# Fitting a nanobody to a PilZ domain-containing protein

The surface this nanobody covers on its target, a PilZ domain-containing protein, combines hydrophobic side chains on strands with neighboring loops and polar groups that offer hydrogen bonds.

Target sequence: MHIGQDTQQRDDRRAHRKSVESTEPVINVITGLSMGHIGNMSRTGVMLIGATRPDSNAIYQIILPLPLKNGTTLNIEVGVQEQWHDQAASTDQYWVGYRIVAISDEDHARLQNWLELPE

Starting nanobody: QVQLQESGGGLVQAGGSLRLSCAASGSTSGIINMGWYRQAPGKEREFVATINSRGGTDYADSVKGRFTISRDNAKNTVYLQMNSLKPEDTAVYYCAVLARESPSSSTYISYWGQGTQVTVSS

Predicted structure:
Amino acid sequence: MHIGQDTQQRDDRRAHRKSVESTEPVINVITGLSMGHIGNMSRTGVMLIGATRPDSNAIYQIILPLPLKNGTTLNIEVGVQEQWHDQAASTDQYWVGYRIVAISDEDHARLQNWLELPE
Amino acid sequence: QVQLQESGGGLVQAGGSLRLSCAASGSTSGIINMGWYRQAPGKEREFVATINSRGGTDYADSVKGRFTISRDNAKNTVYLQMNSLKPEDTAVYYCAVLARESPSSSTYISYWGQGTQVTVSS
């Protein structure tokens, strides 16, 4: 079974997510406050973990702190839209899935390069 | 470019208090968020508290009700008042800011202090 670079293989690659162990906060650009920390990321989405429950389908402008192995952070700015949220077994934490709806060409290239780095 | 200088760490008995200070200097007009983070031996650095330019705050659950972050905007200085300290609060505490690189840039830079040790003895 050969799947070239068609839509199905592209969809499988979009399902692959890179886990992030850092708890550095994701900052809402407008408020300057934390929206949680990154749980995982892909080219098209990010899952955040934290105490914040977003409004359904709301759009946020955020700074994602992508950790580098040299101990520094690659900050990218993205517009994201809430897709789903779930409350952890404890009532003090949420998992929130966001779709990336806006990103500059420069930060898009930086994100793609970062995703290709080893975990 | 932002430079950060922390002070106020030290050794304190459980139940005691400390106040950390962090002064930001340099290109401070682009700062959108200032905060405190901590790292205990063998653990990942973790978020403690943040404050925005309008005084809005956020705290990690583990410190809510015990720690208070505040800011003197005229001095670009952030403080962390730490009360009811516990041995698990022992860590190196880092001041951090998130700032636009320049008014015309879409690049955001994280700046970190060198850290100040807080040790809470039982």

The target's I27 and I63 form a nonpolar patch that meets the binder's CDR3 loop. The target loop around G32 faces CDR1 and CDR2, while target P25 lies against the binder's framework. Numbering runs sequentially along each chain and follows no antibody scheme.

All structures here are predicted, and the changes in binding are computed from them rather than measured. Each design makes replacements in the working design, the best binder so far, which at first is the starting nanobody.

## I32L/L98Y

Binder I32 only brushes the target's I27, V29 and G32, while L98 rests on target I27 and I63. What happens with a leucine at the first site and an aromatic ring at the second?

The pair is computed to be strongly unfavorable, and no reliable bound arrangement emerges. Tyrosine may be too large for the space over the isoleucines, though either replacement could be responsible.

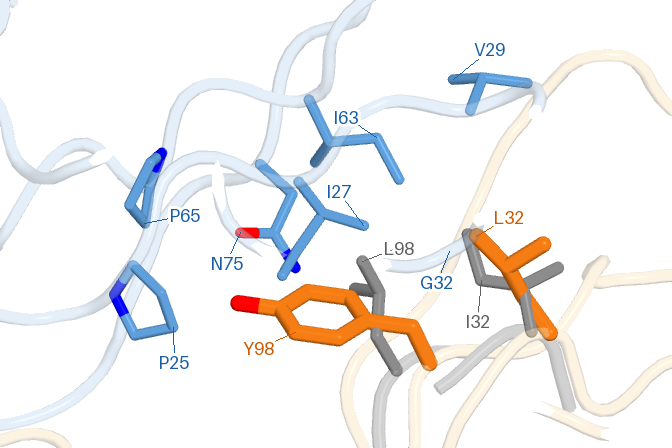
I32L/L98Y is shown near target I27, V29 and I63, with old side chains in gray, new ones in orange and target residues in blue. Dashes in these pictures mark polar contacts in a single prediction; the text follows the consensus of the predictions, so the two can differ.

## N33I/L98I

In CDR1, N33 lies against target I27 and G32 and hydrogen-bonds to the G32 backbone. Can isoleucine stand in both here and for L98 on the nonpolar patch?

The computed effect is very unfavorable, leaving the binder's placement uncertain. Isoleucine has no side-chain group for hydrogen bonding, and it branches closer to the backbone than leucine, so both polarity and shape may matter.

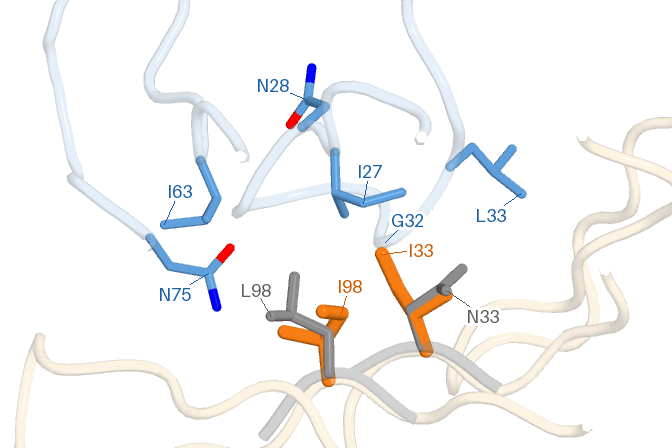
N33I/L98I is laid onto the earlier pose beside target I27, G32 and I63.

## N33S/S110T

Serine shortens the binder's N33, which reaches target I27 and G32. Threonine adds a methyl group to S110, a CDR3 residue hydrogen-bonded to target N75. How does the interface respond?

This combination is computed to be favorable and becomes the working design. S33 still touches target I27 but gives up G32, and T110 keeps the bond to target N75. Threonine may hold its hydroxyl more steadily, but the contacts do not explain the gain.

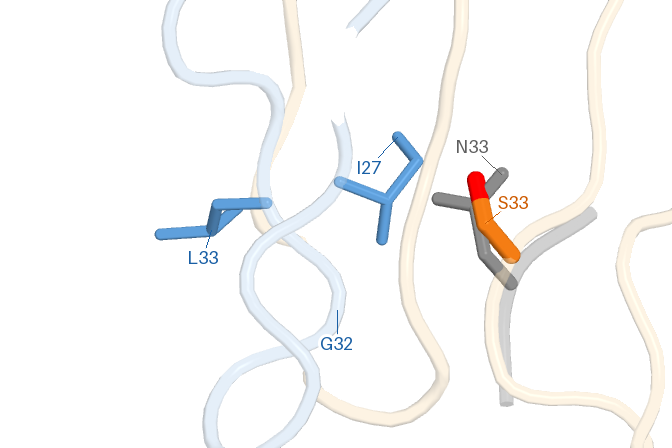
N33S appears with target I27, G32 and L33.

## I32M/S106A

In the working design, I32 sits against target I27, and S106 in CDR3 just grazes target E77. What comes of a longer, flexible chain at 32 and one hydroxyl fewer at 106?

The result is computed to be unfavorable. M32 reaches both I27 and V29 of the target, and A106 remains marginal, but binder S33 loses its contact with I27. Methionine may gain its reach at its neighbor's expense.

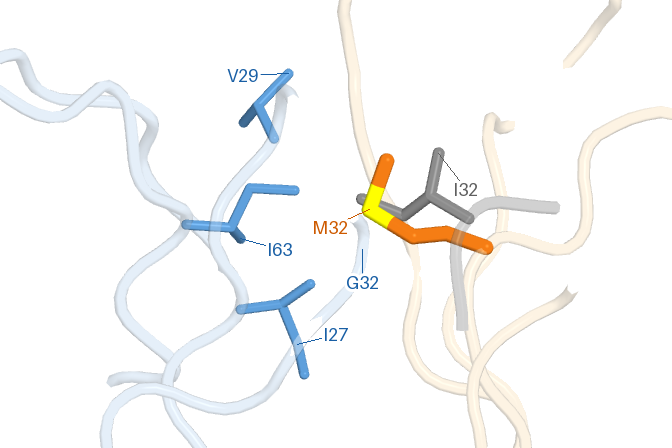
I32M is drawn among target I27, V29, G32 and I63.

## I32N/Y108F

Y108 in CDR3 leans on target I63 and makes a backbone hydrogen bond with target N75. What if it loses its hydroxyl while I32, against target I27, turns polar?

Together they are computed to be highly unfavorable, with no dependable model of the complex. Phenylalanine preserves the ring and backbone, so suspicion falls more on a polar amide beside target I27, although neither replacement is tested alone.

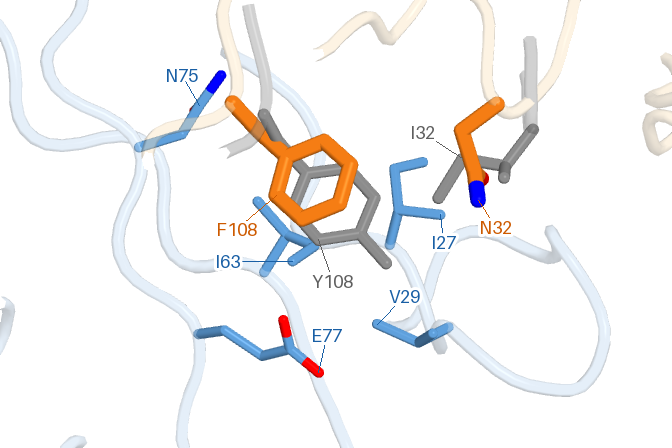
I32N/Y108F is shown with target I27, I63 and N75.

## N52R/L98V

N52 in CDR2 hydrogen-bonds to the backbone of target T31 and touches target G32 and L33. How does arginine fare there, with valine replacing L98 over target I27 and I63?

The prediction is sharply unfavorable and settles on no trustworthy complex. Arginine may crowd the target loop, and valine may be too short to span both isoleucines.

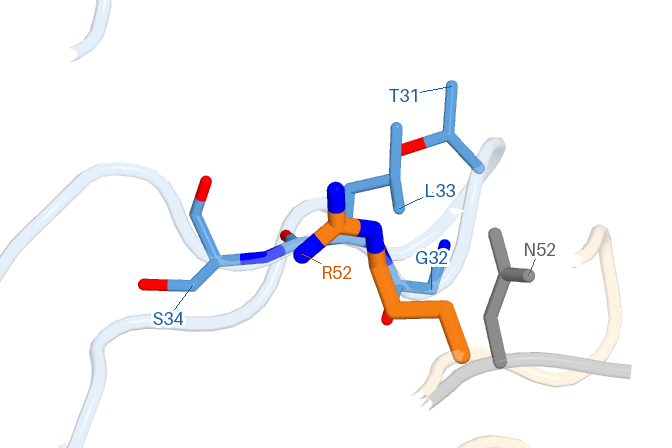
N52R is superimposed on the earlier pose along target T31, G32, L33 and S34.

## N52D/Y108S

Aspartate keeps the shape of binder N52 against target T31, G32 and L33 but adds a charge. Serine removes the Y108 ring from target I63. Where does that leave the design?

It is computed to be far less favorable, and its binding geometry is unresolved. Plausible costs are a partly buried charge and lost nonpolar contact.

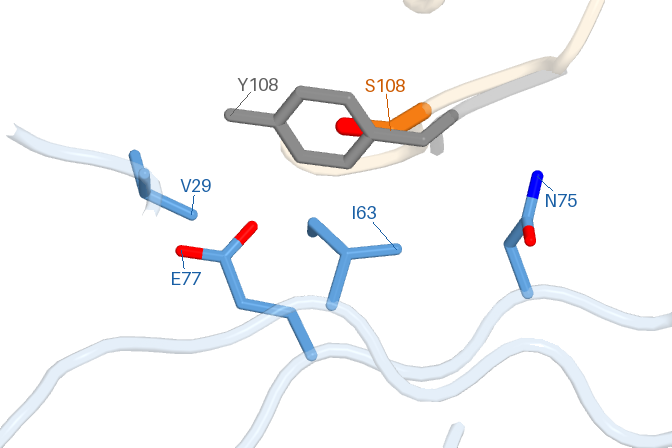
Y108S appears beside target V29, I63, N75 and E77.

## S33N/N52A

Binder S33, touching target I27, returns to asparagine. N52 loses the amide that bonds to the backbone of target T31. What is the balance?

The exchange is computed to be favorable, so the working design now carries N52A and S110T. N33 regains its bond to the target's G32 backbone, and A52 still nestles against target G32 and L33. The T31 bond thus appears dispensable here. A compact residue may suit this loop, but the restored N33 could also account for the gain.

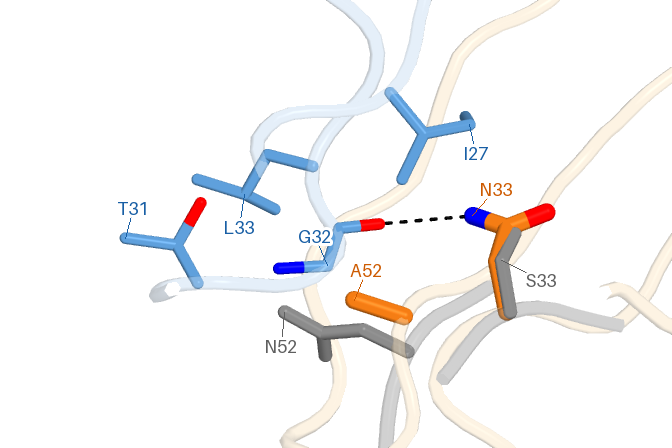
S33N/N52A is drawn with target I27, T31, G32 and L33.

## N33M/T110Q

Binder N33 bonds to the backbone of target G32, and T110 bonds to target N75. Do longer side chains suit these positions?

This design is computed to be strongly unfavorable and cannot be placed on the target with confidence. Methionine cannot donate the hydrogen bond that asparagine can, and glutamine, though polar, may overshoot its partner.

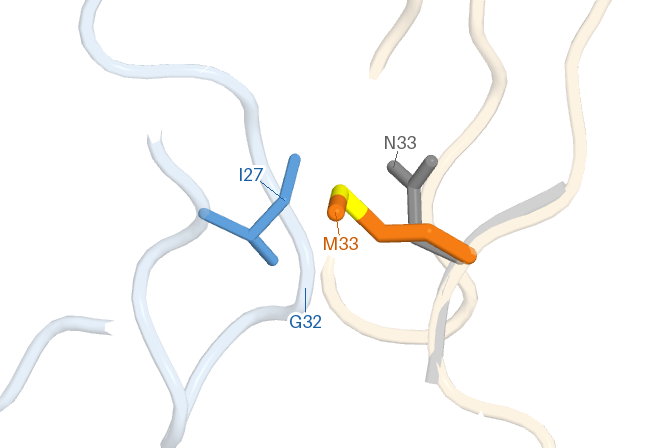
N33M is overlaid on the earlier pose next to target I27 and G32.

## N33D/Y108R

These replacements put charges where N33 meets target I27 and G32 and where Y108 covers target I63. With the target's acidic E77 near the second site, what is the effect?

A large unfavorable shift is computed, without a credible bound structure. Aspartate lacks asparagine's hydrogen-bond donor, and any attraction between arginine and E77 may not repay the loss of the ring.

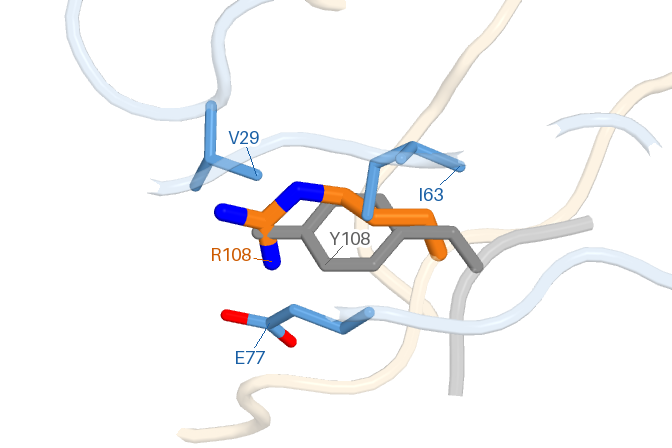
Y108R is set onto the earlier pose near target V29, I63 and E77.

## D58N/L98D

D58 in CDR2 touches and hydrogen-bonds to target S34. What follows if it becomes neutral while L98, on target I27 and I63, becomes acidic?

The outcome is computed to be very unfavorable, and the docking is uncertain. Asparagine could in principle still bond to a serine, so the likelier problem is the cost of stripping water from a carboxylate on a nonpolar patch.

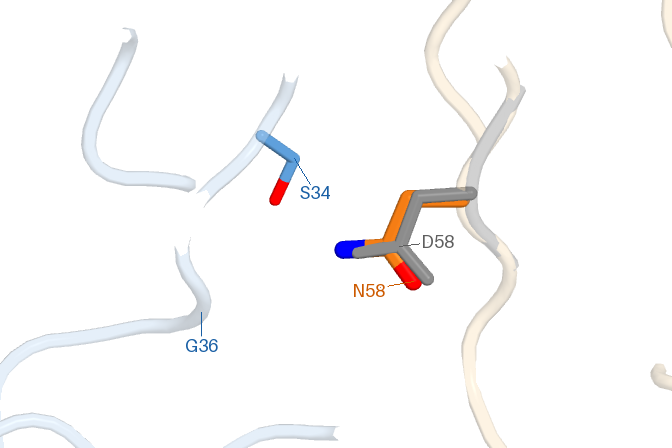
D58N is laid onto the earlier pose by target S34 and G36.

## A99P/T110A

A99 in CDR3 makes no lasting contact with the target, whereas T110 bonds to target N75. How do a stiffer backbone and a smaller side chain play out?

They are computed to be markedly unfavorable, yielding no convincing complex. Alanine removes the hydroxyl available to N75, and proline may distort the loop right beside the binder's L98.

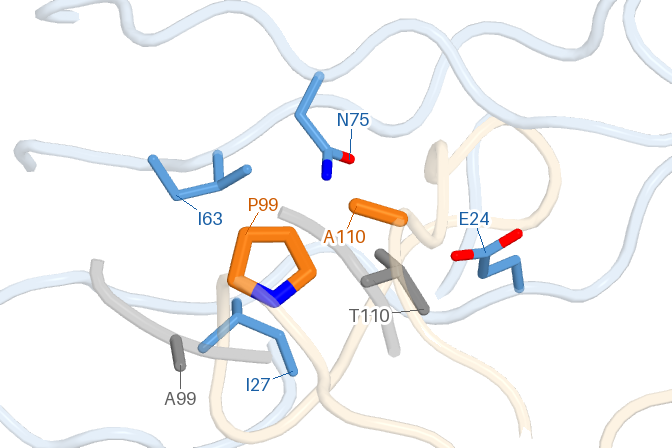
A99P/T110A is superimposed on the earlier pose with target I27, I63 and N75.

## I32W/I109L

Binder I32 contacts target I27, and I109 in CDR3 only skims target N75. What does tryptophan do at the first site, alongside leucine at the second?

The computed change is heavily unfavorable, with no well-defined binding mode. The bulky indole may fit poorly, though leucine could also disturb CDR3 between Y108 and T110.

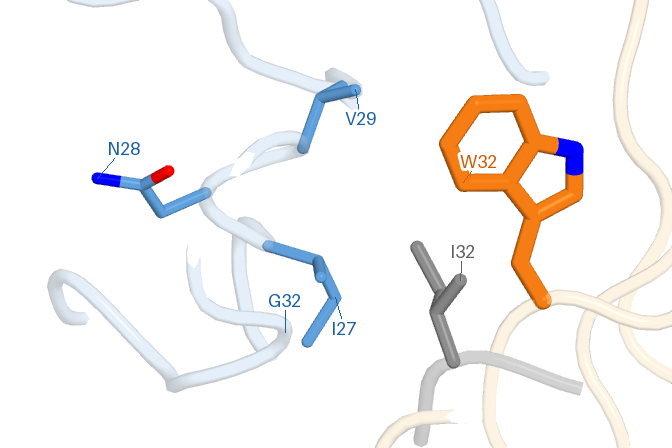
I32W is shown against target I27, N28, V29 and G32.

## N33Y/S106R

Binder N33 touches target I27 and bonds to the G32 backbone, while S106 lies at the fringe of target E77. Is a ring at 33 with a positive charge at 106 a useful trade?

It is computed to be strongly unfavorable. Y33 contacts target P25 and I27 but loses the backbone bond, and R106 merely grazes target E77, S104 and E106. Binder R54 gains a bond to the backbone of target I30, and Y108 now touches and bonds to target E77. Meanwhile I32 leaves target I27, and A52 leaves target L33. The ring may shift the binder out of its close fit, a cost the new contacts apparently do not offset.

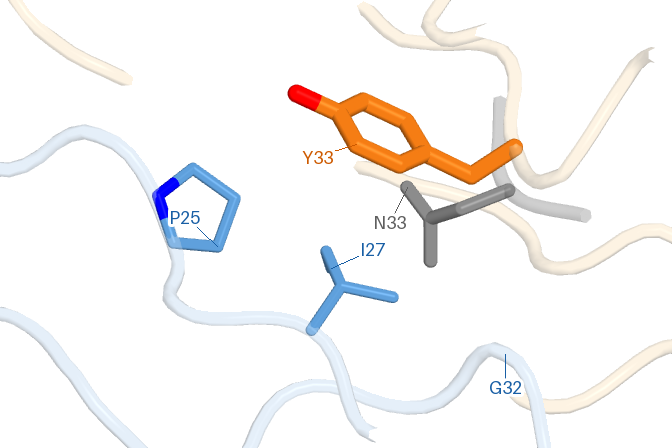
N33Y appears with target P25, I27 and G32.

## D58S/Y108D

Serine shortens D58, the partner of target S34, and aspartate replaces the Y108 ring on target I63. How does moving the negative charge work out?

The design is computed to be much less favorable, and its position on the target is unclear. Aspartate probably suits neither the target's hydrophobic I63 nor its nearby E77, and serine may fall short of S34.

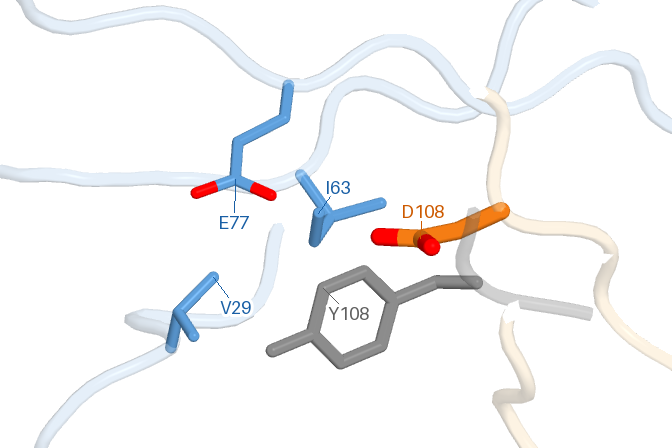
Y108D is drawn near target V29, I63 and E77.

## N33W/D58H

Binder N33 and D58 hydrogen-bond to the target's G32 backbone and S34, respectively. Can aromatic side chains take over along this loop?

Here the computation is very unfavorable and offers no secure placement. Both rings can form hydrogen bonds, but their size and geometry may keep them from reproducing the original ones.

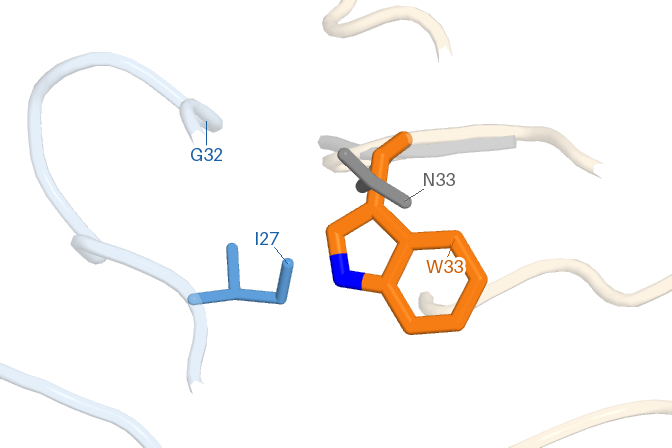
N33W is overlaid on the earlier pose beside target I27 and G32.

## I32F/N33L

Binder I32 and N33 both touch target I27, and N33 also bonds to the backbone of target G32. What does more hydrophobic bulk bring to CDR1?

The pair is computed to be highly unfavorable, with no reliable complex to inspect. Leucine is close to asparagine in size but cannot supply its hydrogen bond, and phenylalanine may match the surface less well than isoleucine.

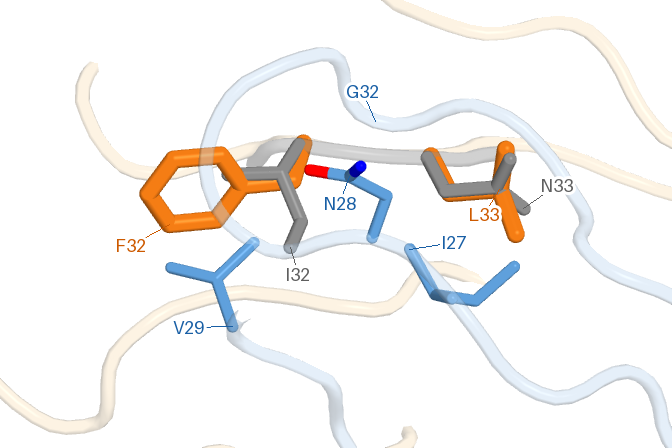
I32F/N33L is set onto the earlier pose with target I27, N28, V29 and G32.

## What the target asks of a binder

The best design overall carries N52A/S110T. It is computed to be far more favorable than the start, and its interface is predicted with moderate confidence.

Final sequence: QVQLQESGGGLVQAGGSLRLSCAASGSTSGIINMGWYRQAPGKEREFVATIASRGGTDYADSVKGRFTISRDNAKNTVYLQMNSLKPEDTAVYYCAVLARESPSSSTYITYWGQGTQVTVSS

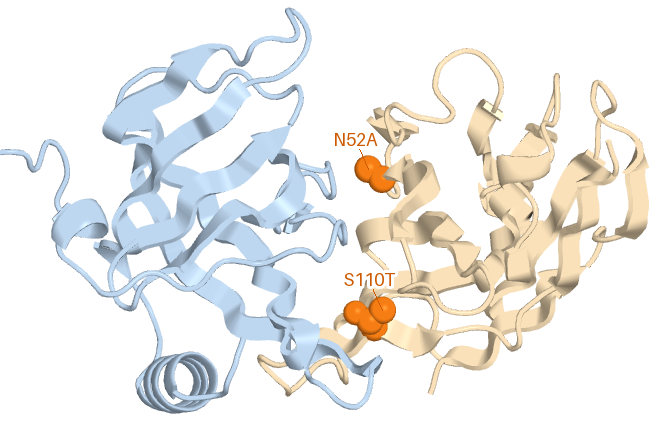
The whole final complex shows the target in pale blue, the binder in pale orange and the N52A/S110T side chains as orange spheres.

The predictions favor well-fitted nonpolar cover for the target's I27 and I63, supplied by the binder's I32, L98 and the ring of Y108. Framework residues Y37 and F47 add aromatic contact around target P25, though no design varies them.

Around this core, the predictions favor short side chains: an amide at 33 for the backbone of target G32, aspartate at 58 for target S34, and threonine at 110 for target N75. Serine appears tolerable at 33, and a compact alanine at 52 fits against target G32 and L33.

They disfavor bulky or hydrophobic replacements at 33, charges at 33, 52, 98 or 108, reshaping I32 or L98, and losing the hydroxyl at 110. Because the replacements come in pairs, each of these preferences is an inference, but together they suggest that close fit and well-placed hydrogen bonds matter more on this surface than added bulk.